Swapping side chains on a minibinder for a gliding motility-associated protein

The target is a gliding motility-associated C-terminal domain-containing protein from Flavobacteriaceae.

Target sequence: MKSFKNYISFLILFTAMVSFMSCEDDNNDQEEQVFDCCGNTSLDNLDVNNLDESLGEIVPHEVITVNGDAINDRFFPTNIQFYPNNQVTIFNSNDEIVFSETGYGQNGVIFPDNPNSTSLPEGTYRYIIVVENEQTYVNNGFFCLIKPYNIDDLPEYEGQFTTCVAASQFDPFLL

Starting minibinder: NEKLRKRRERVTEAYRALVQQARENGRSREDLKRIKKNLGRFIKYFKKRGQDVSELEEIFQEFEELLQ

The two are predicted to dock like this:
């Protein structure tokens, strides 16, 4: 009966190797780091939306600077806090869900949850905002996530985002 | 150099606007502390590189006053 331990270890190792070898190989493993986010938001093609005009239009931002300086640190669509019956879903550049929560903008529900320390990569992210009212409101688009932590690297963006809609036009890392 | 001076001027304008916006509209104490901390890093950066940081230092004091 002592030899069955060796068979179990061998099977576990073999299973792990098979799992690694079944990795899907997409021909372009390096997705390009494309910042394609400014000016691509469209609100005009939404089906009938029952947003209360007195509560204001939901206006997504096109860039966030996730560096913990309290300036453009989070994805916070203008007025979303007035529409608590919502769901916001955020996808990375590989179309993987990295955030999906209801009640966005309520009780600290906001992406990212810790802008001071995050492993989120820079890139183009996709959002879907759903608000349930008398009819469903849907808004989807893109934002760029950048992480300008190091002031010595300050000029790397060279005005790439000056045409983007941001929460603050006075972000020293976007200038 | 000229590029560095222009950068310092833009950063100064940004922080001037941020402190004015904080006065008019308010900001949480946590946010003010984080903004001020990063302004201090910009002051160090420019001072080390021979830039005149006197205006940035004035703005830093304005943030200090908001935190009183």
């Amino acid at each position: 009966m002592k030899s069955f331990k060796n068979y179990i270890s061998f099977l576990i190792l073999f299973t792990a190797m098979v799992s690694f070898m079944s990795c899907e190989d997409d021909n372009n493993d390096q997705e390009e780091q494309v910042f394609d986010c400014c000016g691509n938001t469209s609100l005009d093609n939404l089906d009938v939306n029952n947003l209360d005009e007195s509560l204001g239009e939901i206006v997504p931002h096109e860039v966030i600077t996730v560096n913990g300086d309290a300036i453009n640190d989070r994805f916070f669509p203008t007025n979303i806090q007035f529409y608590p019956n919502n769901q916001v879903t955020i996808f990375n550049s590989n179309d993987e869900i990295v955030f999906s929560e209801t009640g966005y903008g309520q009780n600290g529900v906001i992406f990212p949850d810790n802008p001071n320390s995050t492993s989120l990569p820079e890139g183009t992210y996709r959002y879907i905002i759903v608000v349930e009212n008398e009819q469903t409101y849907v808004n989807n688009g893109f934002f760029c996530l950048i992480k300008p932590y190091n002031i010595d690297d300050l000029p790397e963006y060279e005005g790439q985002f000056t045409t983007c809609v941001a929460a603050s036009q006075f972000d020293p890392f976007l200038l | 150099n000229e590029k560095l001076r222009k950068r310092r001027e833009r950063v100064t304008e940004a922080y001037r606007a941020l402190v004015q916006q904080a006065r008019e509209n308010g900001r949480s104490r946590e946010d003010l502390k984080r903004i001020k901390k990063n302004l201090g890093r910009f002051i160090k950066y420019f001072k080390k590189r021979g830039q005149d940081v006197s205006e940035l230092e004035e703005i830093f004091q304005e943030f200090e006053e908001l935190l009183q």

Every structure and every change in binding described here is a computer prediction, and none has been measured.

The first trial, A17Y/R49T, scores below the starting design. In that design, binder A17 on helix 1 rests against target F170, and binder R49 on helix 2 forms a salt bridge with target D152. The variant cannot be placed reliably, so its contacts are unknown. Tyrosine may crowd F170, and threonine cannot make the salt bridge, but either swap could be responsible. The starting design remains the incumbent, the best so far.

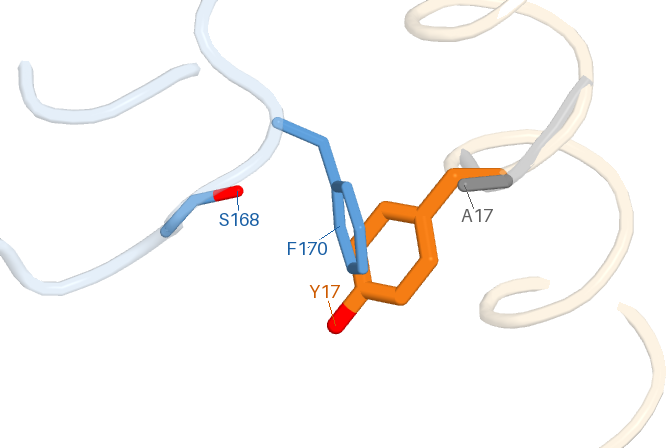
A17Y laid onto the earlier design's pose near target S168 and F170, with the old side chain gray, the new one orange and target residues blue. Only one of the repeated predictions is pictured each time, with dashes for its possible hydrogen bonds; the text goes by what most predictions agree on, which may be fewer bonds.

With R10H/N25D, computed binding goes up. Binder R10 on helix 1 lay against target L175. Histidine keeps that contact, adds target P172, and hydrogen bonds to the target backbone at D171 and L174, although binder R7 loses its backbone bond to L175. The compact ring seems well suited to reaching the main chain here. Position 25, on the same helix, has no lasting target contact before or after, so H10 is the likelier cause, though it is not tested alone. Both swaps enter the incumbent.

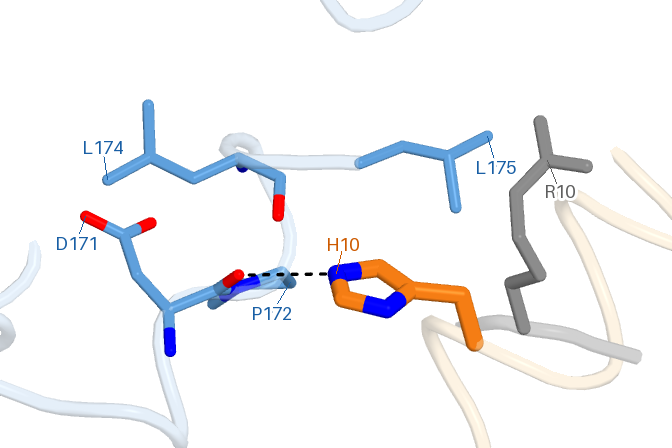
R10H beside target D171, P172, L174 and L175.

A14F, a single swap, scores far below the incumbent. Binder A14 on helix 1 sits against target F170 and P172, and with phenylalanine there the model finds no dependable complex. A large ring might seem a good partner for these nonpolar residues, but the helix probably lies so close to them that there is room for little more than a methyl group. Alanine stays.

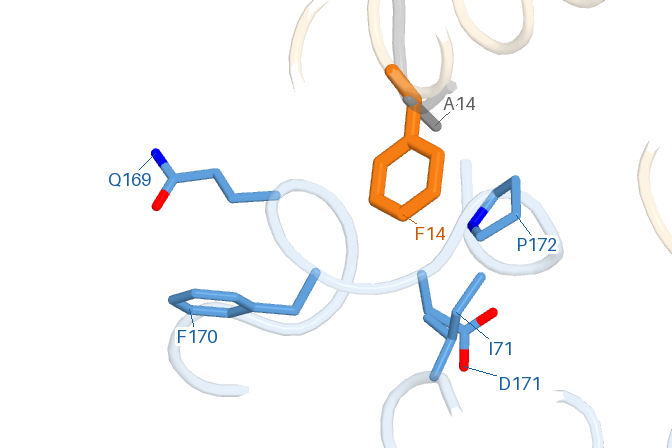
A14F with target I71, Q169, F170, D171 and P172.

Computed binding falls steeply with R34H/F42L, both on helix 2. Binder R34 lay along target D69 and A70 and hydrogen bonded to N116, while binder F42 nestled among target I151, P172 and F173. The variant has no trustworthy placement. Histidine lacks arginine's reach and leucine lacks phenylalanine's broad face, so either could weaken the fit. Neither is kept.

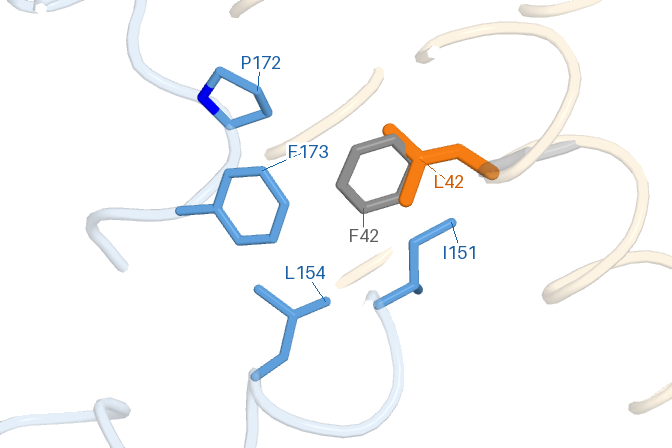
F42L laid onto the earlier design's pose, with target I151, L154, P172 and F173.

N38S scores far above the incumbent. Binder N38 on helix 2 pressed against target D69, whereas the smaller serine only grazes D69 and F173. One helical turn away, binder R34 gains a hydrogen bond to the backbone of target G68. Trimming the side chain may let the helix settle more comfortably against this target loop. The swap is made alone, so the gain belongs to it, and S38 is carried forward.

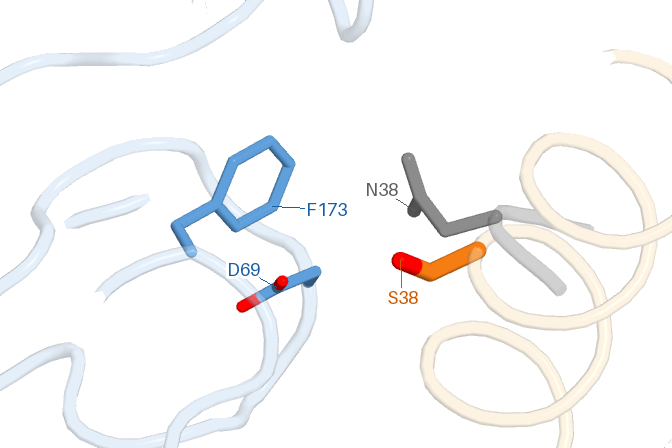
N38S next to target D69 and F173.

The next trial, R27H/F42Y, sends computed binding sharply down. Binder R27, in the loop between the helices, hydrogen bonded to the backbone of target A70; histidine loses that bond and merely brushes target Q169. At binder position 42, tyrosine still meets target I151 and P172 but no longer F173, perhaps because its hydroxyl fits poorly in this nonpolar patch. Both losses could matter, and the incumbent stands.

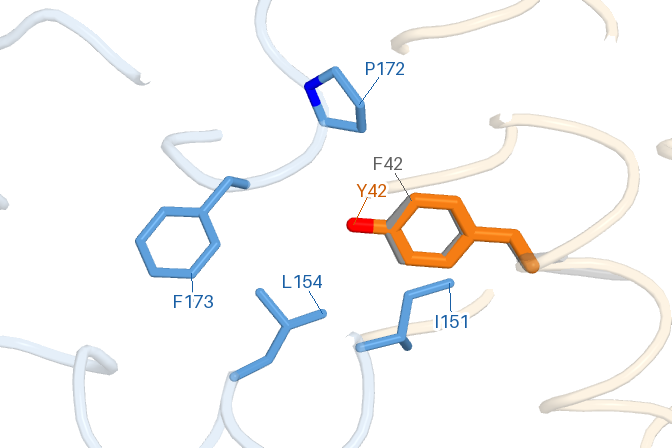
F42Y among target I151, L154, P172 and F173.

R7Y/R34K scores about level with the incumbent. Binder R7 on helix 1 had a salt bridge to target E158 and touched L175. Tyrosine gives up the bridge but lies against both L154 and L175. Binder K34 stays against target D69 and A70 without arginine's hydrogen bonds to G68 and N116. Either these polar links add little or the added nonpolar contact offsets their loss. With no gain, both arginines remain.

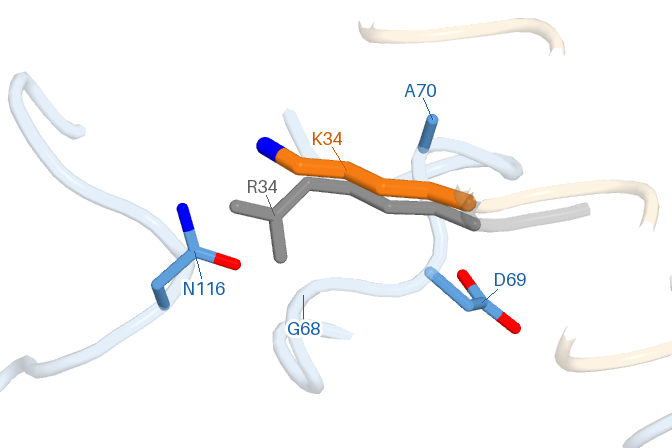
R34K with target G68, D69, A70 and N116.

Y45D/R49M, toward the end of helix 2, raises computed binding. Binder position 45 touches target I151 as either tyrosine or aspartate. Binder M49 abandons the salt bridge to target D152 and leans on I151 as well, and binder R41 gains contact with target Y149. A flexible, nonpolar methionine suits an isoleucine, and covering I151 may be worth more than a salt bridge that competes with water. The credit cannot be divided, and the pair joins the incumbent.

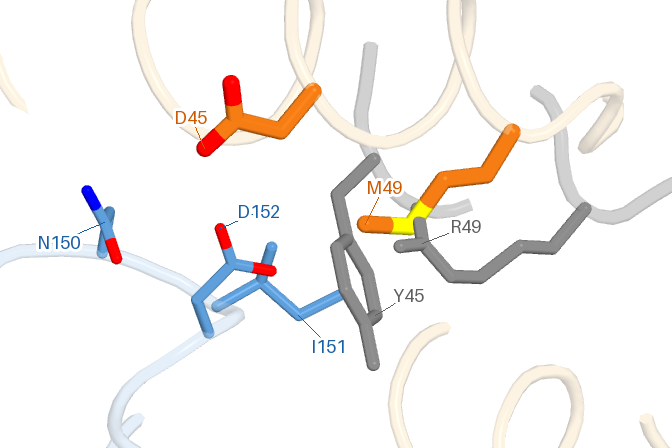
Y45D and R49M near target N150, I151 and D152.

I35H/M49R scores well below this new incumbent, by a large margin. Binder I35 on helix 2 lay against target I71 and binder M49 against target I151, and neither replacement holds a steady contact. The binder shifts on the target, and helix 1 loses the R7 salt bridge to E158, the H10 bond to D171 and the V11 contact with P172. Making both nonpolar positions polar seems to unseat it. Since earlier incumbents carried R49, I35H is the stronger suspect. Both are discarded.

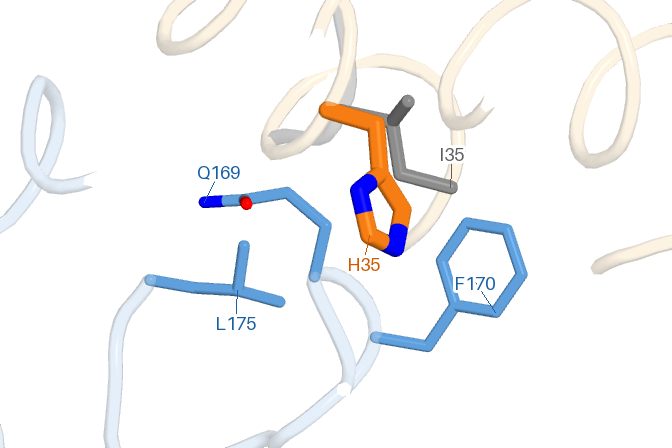
I35H, with the old binder laid onto the new pose and target Q169, F170 and L175 drawn.

Computed binding goes down with H10R/D45H. Back as arginine, binder position 10 retains target L175 but loses P172 and the backbone bond to D171. Binder H45 still touches target I151, yet binder F46 and M49 come away from it, and binder R41 leaves target Y149. The result agrees with the earlier case for H10, but contacts thin out on both helices, so position 45 may share the blame. H10 and D45 stay.

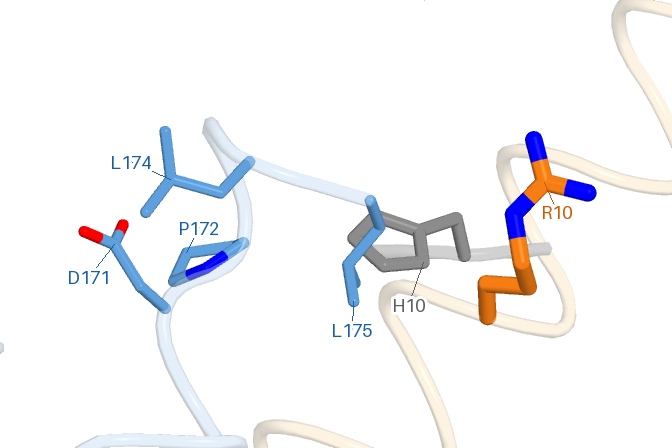
H10R beside target D171, P172, L174 and L175.

K3Q/A14E scores far below the incumbent and yields no reliable complex. Binder K3, at the start of helix 1, only skimmed target E158, so it probably had little to lose. Glutamate at binder position 14 would push extra bulk and a charge against target F170 and P172. Given the result with A14F, crowding there is the likelier explanation. The pair is dropped.

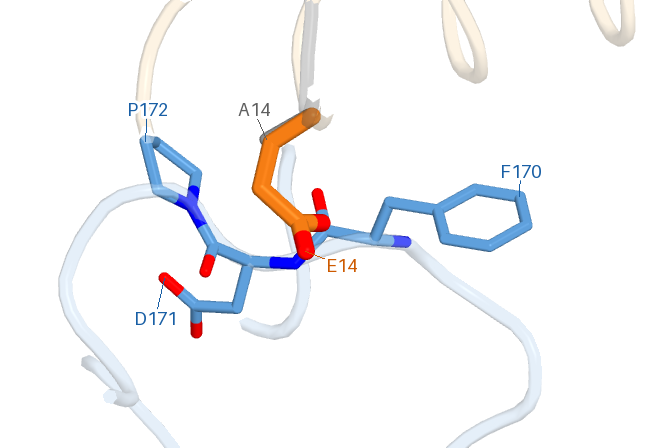
A14E laid onto the earlier design's pose, with target F170, D171 and P172.

F42H/D45E lowers computed binding. Binder H42 still reaches target I151 and F173 but loses P172. Binder E45 keeps target I151, adds N150, and forms a hydrogen bond to the I151 backbone. The smaller, more polar ring at 42 plausibly costs more than the new bond repays, although the swaps are not separated. The incumbent is unchanged.

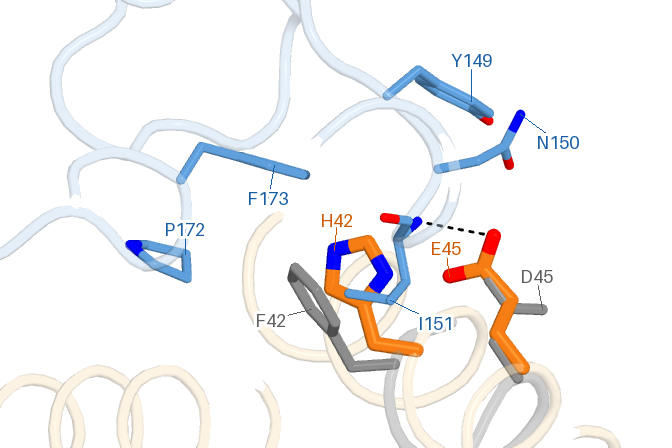
F42H and D45E with target Y149, N150, I151, P172 and F173.

A17G/D31E scores above the incumbent. Without its methyl group, binder position 17 hardly meets target F170, but binder Q21, one turn along helix 1, now lies against that ring. On helix 2, binder E31 touches target A70 just as aspartate did. Glycine may make room for F170, and glutamate generally favors a helix more than aspartate does, but the contacts do not settle which matters. Both are carried forward.

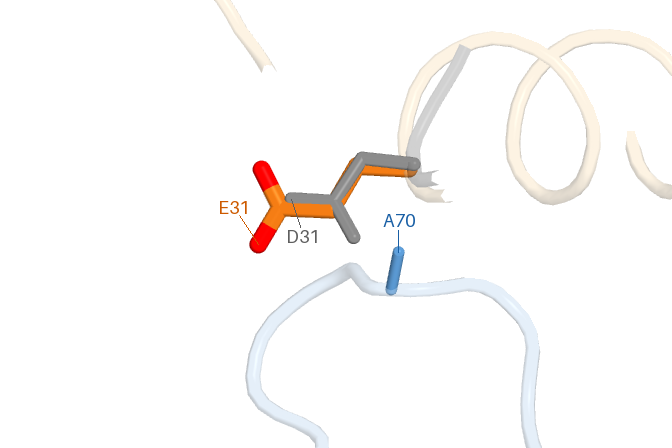
D31E next to target A70.

With R7L/V11E, computed binding drops a long way, and the binder's position becomes uncertain. Binder R7 lay against target L154 and L175 and paired with E158, while binder V11 rested on target P172. The salt bridge was given up without net cost in R7Y/R34K, so suspicion falls more on E11, which would put a charge against a nonpolar proline in an acidic target. Neither swap is adopted.

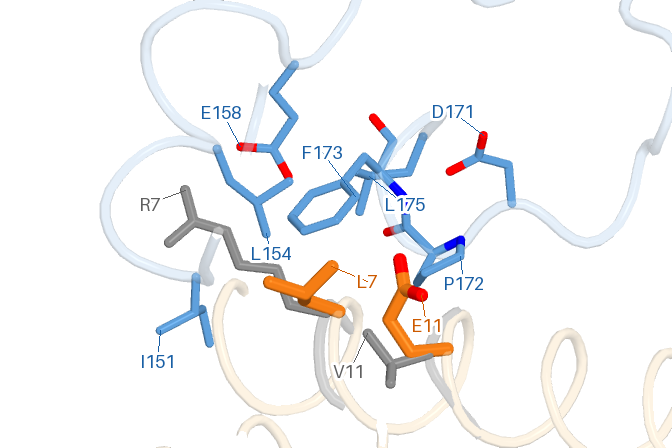
R7L and V11E laid onto the earlier design's pose, with target I151, L154, E158, D171, P172, F173 and L175.

A14L/I35S also scores far below the incumbent, with no credible placement. Leucine adds bulk where binder A14 meets target F170 and P172, and serine removes the nonpolar surface that binder I35 offered to target I71. Each echoes an earlier loss, and either might be enough. The incumbent is retained.

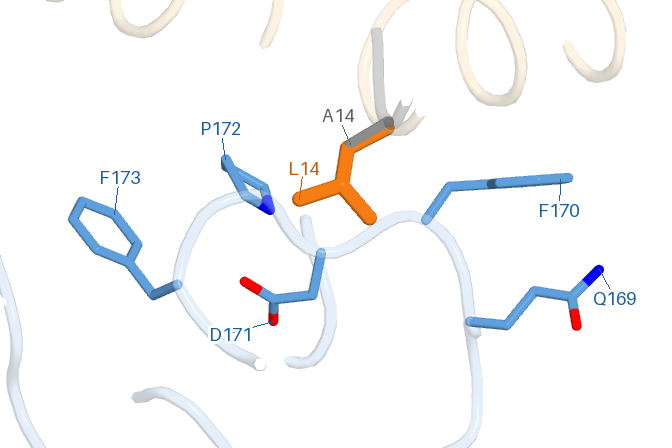
A14L laid onto the earlier design's pose, with target Q169, F170, D171, P172 and F173.

The best design overall carries R10H/A17G/N25D/D31E/N38S/Y45D/R49M. Its computed binding is far above that of the start, and its interface is predicted with confidence.

Final minibinder: NEKLRKRREHVTEAYRGLVQQAREDGRSREELKRIKKSLGRFIKDFKKMGQDVSELEEIFQEFEELLQ

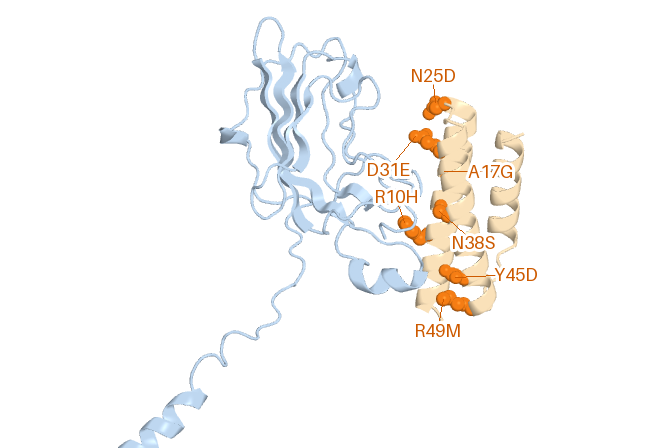
The final complex, with the target pale blue, the binder pale orange and side chains that differ from the start as orange spheres.

The predictions favor a binder that covers the target's nonpolar residues closely. Binder V11 and A14 meet the target's F170 and P172 stretch, Y15, L18 and I35 cover target I71, and F42 spans target I151, P172 and F173, with F46 and M49 also against I151. Around this core, the favored design hydrogen bonds to the target backbone through H10 and R27. Binder positions 7 and 34 look more tolerant, at least of tyrosine and lysine together.

Small side chains are favored where the fit appears tight: alanine at binder position 14, serine at 38 and possibly glycine at 17. The clearest thing to avoid is bulk at 14. With less certainty, since these swaps came in pairs, the predictions also argue against a charge at 11, a polar residue at 35, and leucine, tyrosine or histidine in place of F42.